Substitutions in a minibinder against an Elizabethkingia acetyltransferase

The target was a GNAT family N-acetyltransferase from Elizabethkingia.

Target sequence: MHIQIVEKKDKDYSAIQQIYNEVRNEIPFLSEISDFKDALNGEAIYEAIADGETIAFISLWEPDNFIHYLFVSPLYQNKAIGLQLITYLSEVYGKPLGLKCLLENTNAVRFYKKNGFHEKYRGTSAEGEYIYFELQ

Starting binder sequence: MSIAIVAAVLVKVELTPELREAIRERFRELGLDVEALEEAFDIVDEIGDPDELYRRTKKAYLEASEEEKERVRKLWEVIKKVEEELQ

The two are predicted to dock like this:
Amino acid sequence: MHIQIVEKKDKDYSAIQQIYNEVRNEIPFLSEISDFKDALNGEAIYEAIADGETIAFISLWEPDNFIHYLFVSPLYQNKAIGLQLITYLSEVYGKPLGLKCLLENTNAVRFYKKNGFHEKYRGTSAEGEYIYFELQ
Amino acid sequence: MSIAIVAAVLVKVELTPELREAIRERFRELGLDVEALEEAFDIVDEIGDPDELYRRTKKAYLEASEEEKERVRKLWEVIKKVEEELQ
């Protein structure tokens, strides 16, 4: 599948919001986020574009090389789009890249383990128990 | 240095009692502000939730002067070395 990865420069968060809402319909333990402009403030944001549509996004807090959000439209699952976004960030910003993944999100946990992320530690958040993963 | 900024570097590691003591000793050795470190530990424990800690510390970093941002980066390197030495 051909995608383009572009840095988000504009202030229109409607596509990102729609992707997150669609993901939440399938993963109900994720918290509601009603204001992505606030949630993503100061973060580098990249979108995956297919046929003129935003189908995934990833955000990075550069001072820590921390991936805050990574979500792919449910309609485009199992097409390695998440891995393409991660690979792009690792090439542009370097490694290590870190992220927090809820234990309840078992598909995501398997995805990160399969794709070279290593568990650094575990903790508890208001959303539940999580693994801090690092790509080194 | 803002205590929130010191807390920002602490949220990236698991703060076991062993790691906390190692960080205290390194701050003493380098003449860094141990009182500010202890207050940052208290903030981390009081808030608890890593998402709220992230949100607050990101806000403080974004509002900080370039001089303070550089100090945060230096503190992160200090703490990273302490963590590596314990492994």

Every structure and every effect on binding described here was predicted by computation, not measured.

Step 1. Changing binder Tyr54 to Phe and Leu62 to Ala, both in helix 4, made predicted affinity fall sharply. Tyr54 had hydrogen-bonded to target Glu43 and lain against Trp61, Phe66 and His68, while Leu62 had covered target Asn41 and Trp61. The variant could not be placed reliably, and the loss of the hydroxyl could not be separated from the loss of bulk. The starting design remained the baseline.

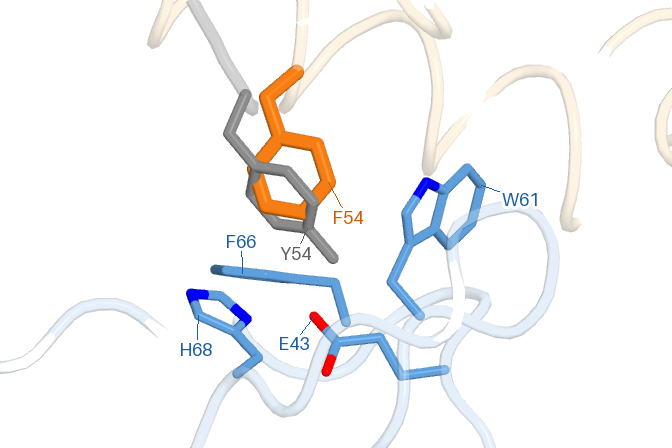
Binder Tyr54 to Phe beside target Glu43, Trp61, Phe66 and His68, with the old side chain gray, the new one orange and target residues blue. Each close-up shows one of several predicted models, with close polar atoms joined by dashes; the discussion ignores those that don't recur across predictions.

Step 2. With binder Asp51 to Leu, in helix 4, the modelled interaction got much weaker. The aspartate had formed a salt bridge with target Lys100, despite sitting near the like charge of Glu127. Leucine gave no dependable binding geometry, suggesting that the bridge was worth more than any relief from repulsion.

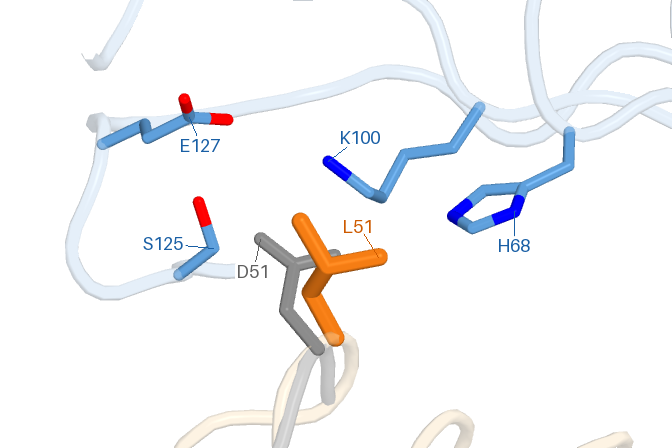
Binder Asp51 to Leu, overlaid on the earlier pose, with target His68, Lys100, Ser125 and Glu127.

Step 3. Binder Tyr54 to Ser was predicted to diminish binding greatly. Serine kept a hydroxyl, but was probably too short to reach target Glu43 and had no ring to lay against Trp61, Phe66 and His68. No convincing complex emerged, and the tyrosine stayed.

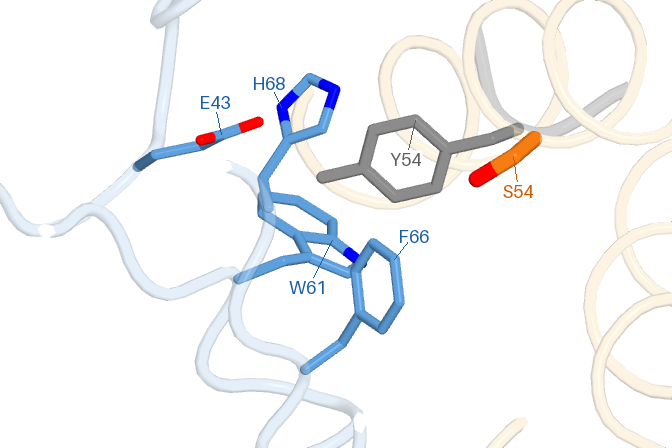
Binder Tyr54 to Ser, overlaid on the earlier pose, with target Glu43, Trp61, Phe66 and His68.

Step 4. On changing Glu14 to Asp in a binder loop, predicted affinity rose sharply. Both side chains rested against target Tyr121, and the substitution kept the charge while removing one methylene. The contacts did not explain so large a gain. The Asp14 variant became the baseline.

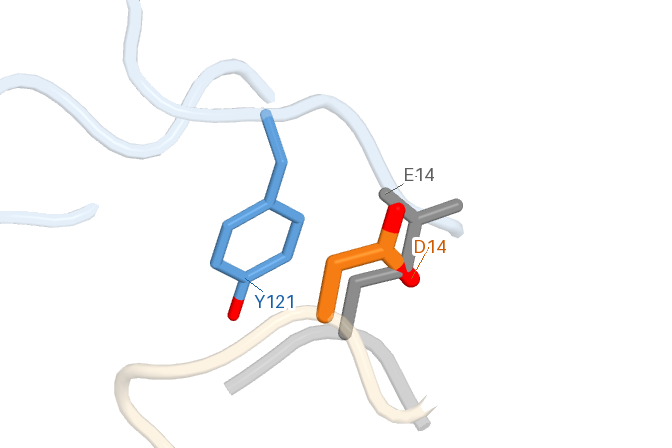
Binder Glu14 to Asp beside target Tyr121.

Step 5. The variant with binder Leu62 to Asn ranked far lower than the new baseline. Leucine had lain across target Asn41, Gly42 and Trp61, whereas asparagine left the binder's placement uncertain. The two are similar in size, so the likely problem was a polar amide where the target's indole favored a nonpolar neighbor.

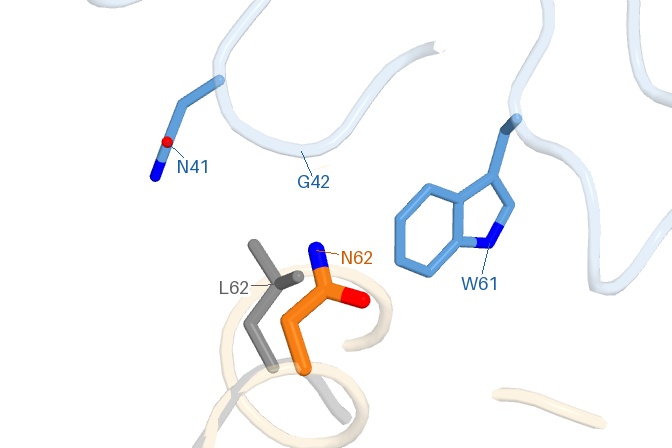
Binder Leu62 to Asn, overlaid on the earlier pose, with target Asn41, Gly42 and Trp61.

Step 6. Binder Glu83 to Ala, in helix 5, was expected to give a weaker binder. The glutamate had paired with target Lys120, and alanine made no lasting contact with the target. Losing that salt bridge plausibly accounted for the drop, and Glu83 was retained.

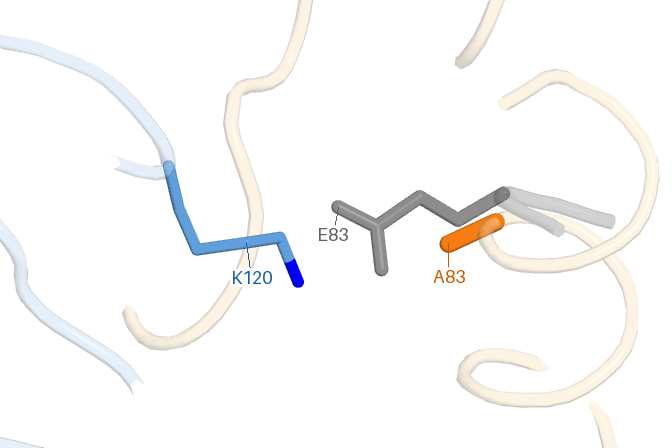
Binder Glu83 to Ala beside target Lys120.

Step 7. Combining binder Asp51 to Leu with Lys58 to Val made the modelled interaction far weaker. From helix 4, Lys58 had hydrogen-bonded to the backbone of target Ala39 and Asn41, bridged to Glu43 and leaned on Trp61. Valine could supply none of those polar bonds, and the complex was poorly defined. Since Leu51 had already been damaging alone, the cost of Val58 remained unknown.

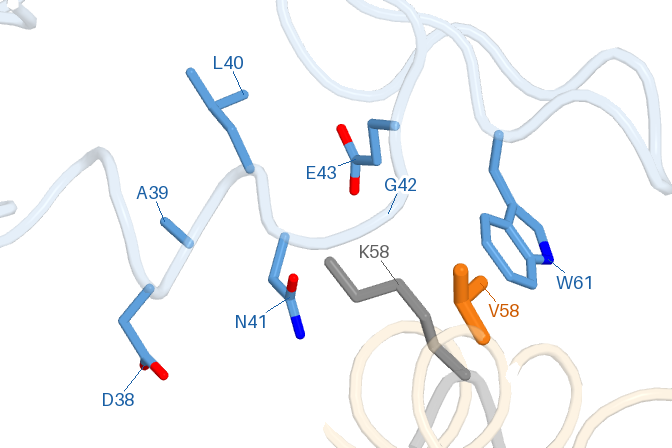
Binder Lys58 to Val, overlaid on the earlier pose, with target Asp38 through Glu43 and Trp61.

Step 8. With binder Ala8 to Ser in helix 1 and Asp51 to Thr, predicted affinity fell steeply. Ala8 had only grazed target Asp64, while Asp51 had held the bridge to target Lys100. The variant had no trustworthy placement to inspect. Removing the charge at position 51 was the likelier cause, given step 2, though the serine could not be excluded.

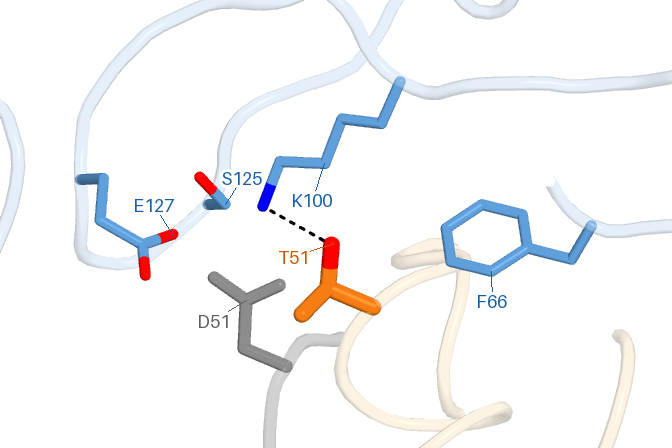
Binder Asp51 to Thr with target Phe66, Lys100, Ser125 and Glu127.

Step 9. Binder Ala8 to Met together with Trp76 to Arg, in helix 5, was predicted to boost binding. Methionine reached target Trp61, where alanine had merely brushed Asp64. Trp76 had rested on target Pro63, whereas arginine hydrogen-bonded to that proline's backbone and formed a salt bridge with Asp64. Either the added nonpolar contact or the new polar bonds could have been responsible, and both substitutions entered the baseline.

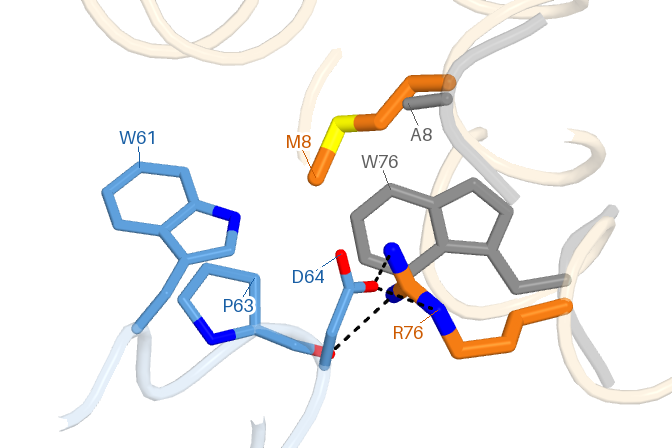
Binder Trp76 to Arg and Ala8 to Met with target Trp61, Pro63 and Asp64.

Step 10. Returning binder Asp14 to Glu left predicted affinity about the same. Either acid again lay against target Tyr121. This reversed step 4 without undoing its gain, so the advantage of aspartate may have depended on the rest of the sequence, which now included Met8 and Arg76. The baseline kept Asp14.

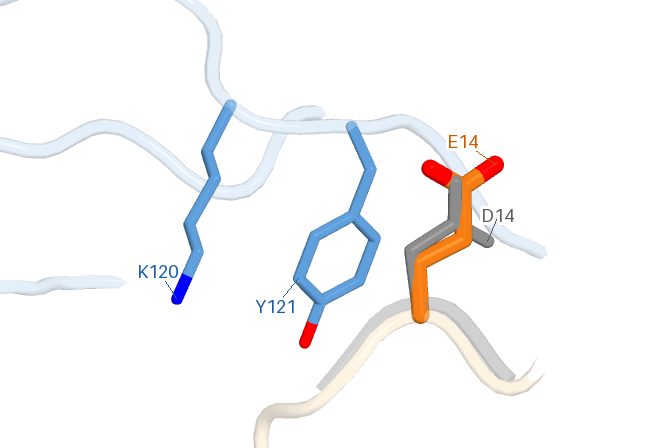
Binder Asp14 to Glu beside target Lys120 and Tyr121.

Step 11. Binder Lys12 to Glu, in a loop, ranked far lower. Lysine had bridged to target Asp64 and also lain along Phe66 and Tyr132. Glutamate gained a backbone hydrogen bond to target Lys120, but left both rings and put a negative charge beside Asp64. Elsewhere, binder Val11 and Gly48 gained backbone hydrogen bonds to target Tyr121 and Tyr130, respectively. Binder Asp49 traded target Ala126 for a salt bridge with Lys100, and binder Pro50 came off target Ser125. Repulsion and lost packing apparently outweighed the new bonds.

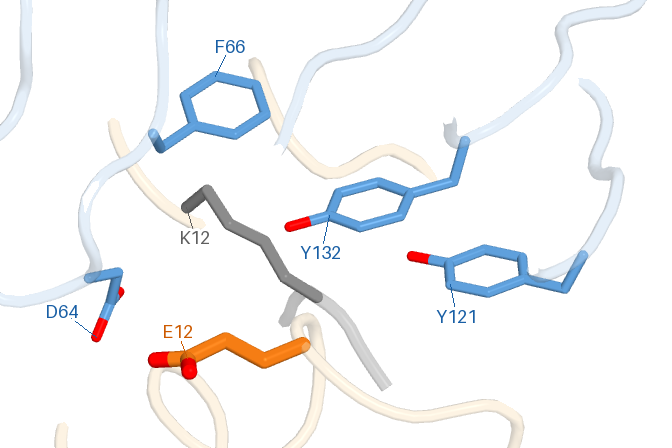
Binder Lys12 to Glu with target Asp64, Phe66, Tyr121 and Tyr132.

Step 12. The design carrying binder Tyr54 to Lys and Arg76 to Tyr was expected to be a much weaker binder. Lysine put a flexible, charged chain where a ring had met target Trp61, Phe66 and His68, and tyrosine could not reproduce the arginine's salt bridge to target Asp64. No reliable arrangement was found, and either substitution could have contributed.

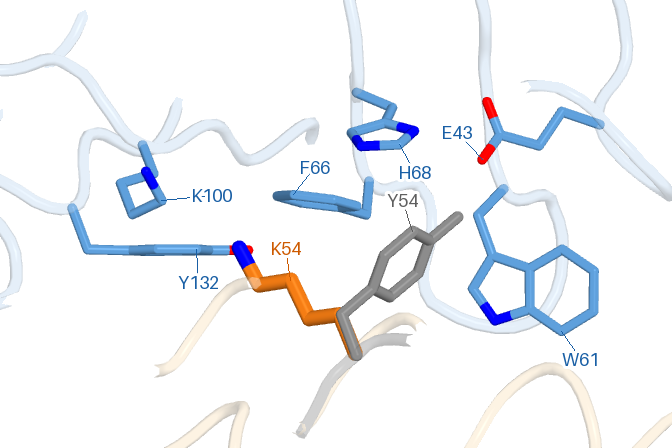
Binder Tyr54 to Lys, overlaid on the earlier pose, with target Glu43, Trp61, Phe66, His68, Lys100 and Tyr132.

Step 13. After binder Arg71 to Ala, in helix 5, the modelled interaction was essentially unchanged. Neither residue engaged the target consistently, which fitted a position outside the interface. The baseline kept its arginine.

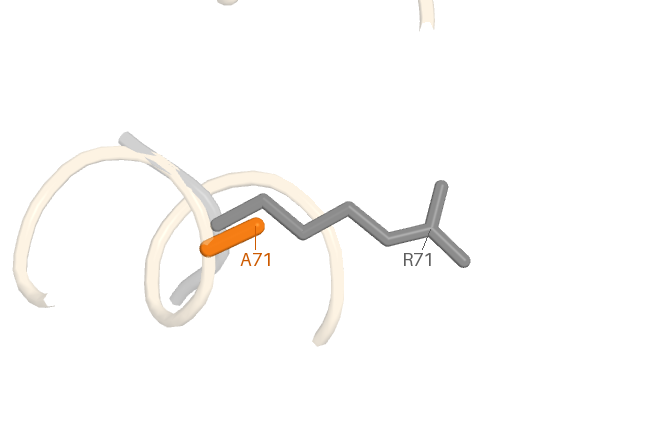
Binder Arg71 to Ala, with no target residue near enough to be drawn.

Step 14. Pairing binder Tyr54 to Met with Lys58 to Val was predicted to diminish binding severely. The original residues, a helical turn apart, had both engaged target Glu43 and Trp61. Their replacements offered nonpolar surface but no ring and no partner for the carboxylate, which may be why the binder found no well-defined seat. Their separate costs were not resolved.

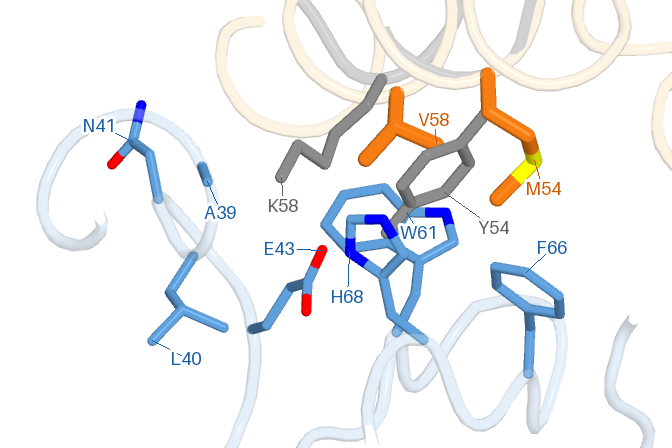
Binder Lys58 to Val and Tyr54 to Met, overlaid on the earlier pose, with target residues including Ala39, Asn41, Glu43, Trp61 and Phe66.

Step 15. Binder Lys12 to Arg ranked about level with the baseline and was not adopted. Arginine preserved the packing against target Asp64, Phe66 and Tyr132 and added a backbone hydrogen bond to Tyr121, but lacked the salt bridge to Asp64. Either the new bond compensated or the bridge had mattered little.

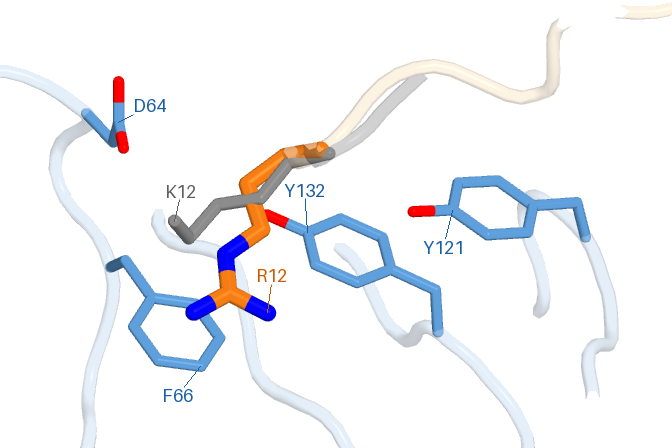
Binder Lys12 to Arg with target Asp64, Phe66, Tyr121 and Tyr132.

Step 16. With binder Lys12 to Phe, the modelled interaction got stronger. Phenylalanine gave up the salt bridge yet still lay against target Asp64, Phe66 and Tyr132, and a ring probably suited those two aromatics better than a flexible chain did. Alongside the glutamate and arginine results, this suggested that the site rewarded packing and did not require a positive charge. Phe12 joined the baseline.

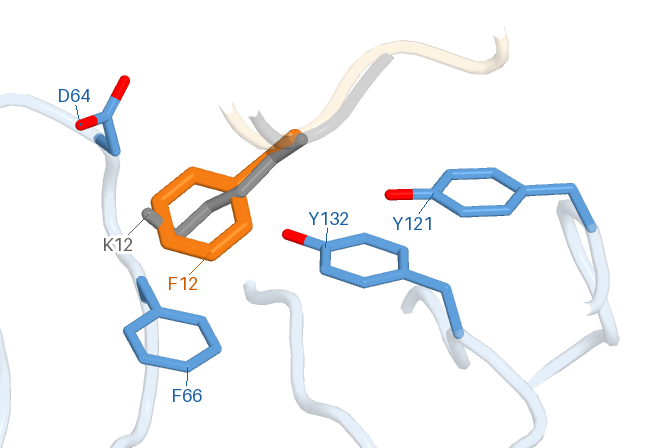
Binder Lys12 to Phe with target Asp64, Phe66, Tyr121 and Tyr132.

Step 17. Changing binder Asp14 to Val made predicted affinity fall. Valine still touched target Tyr121, but the salt bridge between binder Glu83 and the adjacent target Lys120 disappeared. The cost may therefore have been indirect, in keeping with step 6, and Asp14 stayed.

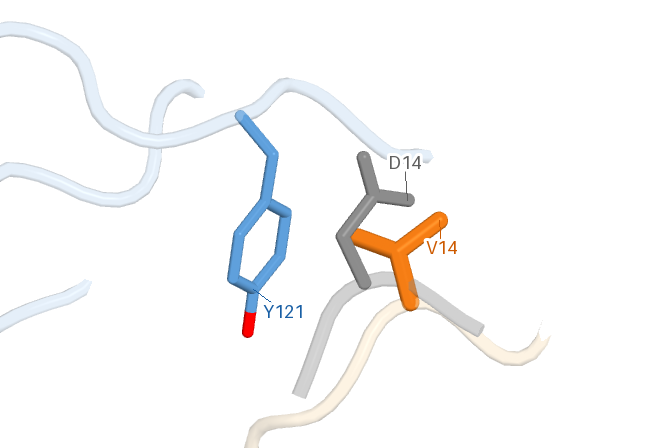
Binder Asp14 to Val beside target Tyr121.

Step 18. Binder Tyr54 to Phe, this time alone, made little difference to predicted affinity. The ring kept its place against target Trp61, Phe66 and His68 while the hydrogen bond to Glu43 was lost, so the hydroxyl appeared dispensable. That pointed to Leu62 to Ala as the main liability in step 1, although the surrounding sequence had since changed. The baseline retained Tyr54.

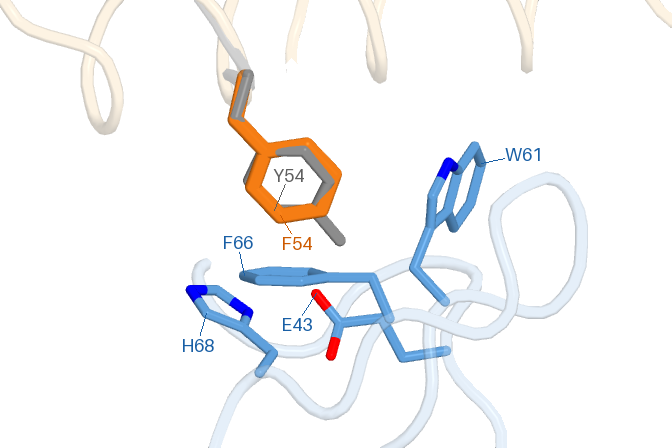
Binder Tyr54 to Phe with target Glu43, Trp61, Phe66 and His68.

The best design overall was the baseline from step 16, which carried Ala8 to Met, Lys12 to Phe, Glu14 to Asp and Trp76 to Arg. It ranked far higher than the start, and its interface was predicted with confidence.

Final binder sequence: MSIAIVAMVLVFVDLTPELREAIRERFRELGLDVEALEEAFDIVDEIGDPDELYRRTKKAYLEASEEEKERVRKLREVIKKVEEELQ

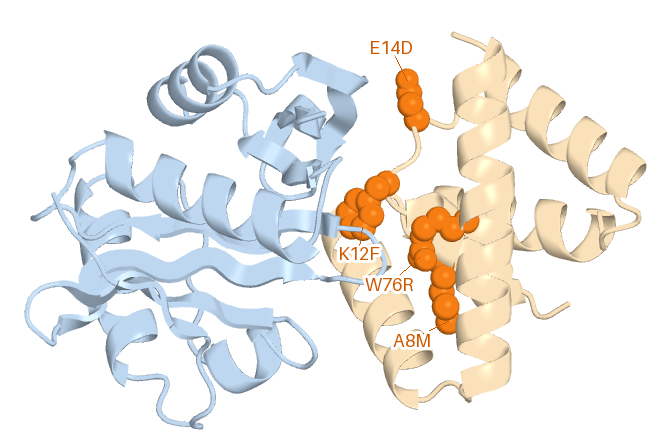
The whole final complex, with the target pale blue, the binder pale orange and side chains that differ from the start as orange spheres.

The predictions favored a binder that covered the target's aromatic surface. That meant a ring at binder position 54, either Tyr or Phe, against target Trp61, Phe66 and His68, a nonpolar Leu62 against target Trp61, and Phe12 against target Phe66 and Tyr132. Binder Pro50 and Tyr61 also packed in the interface but were never varied.

Around that surface, the predictions favored complementary charges: binder Asp51 for target Lys100, and binder Glu83 for target Lys120. Binder Lys58 and Arg76 paired with target Glu43 and Asp64 and bonded to nearby backbone, though both were changed only in combination. So was Met8, which was not among the final design's contacts. An acid suited binder position 14, with Asp ahead of Glu in only one background.

The changes to avoid, on these predictions, were a small polar residue at binder position 54, a polar or probably a small one at 62, an acid at 12, and uncharged replacements for the acids at 14, 51 and 83.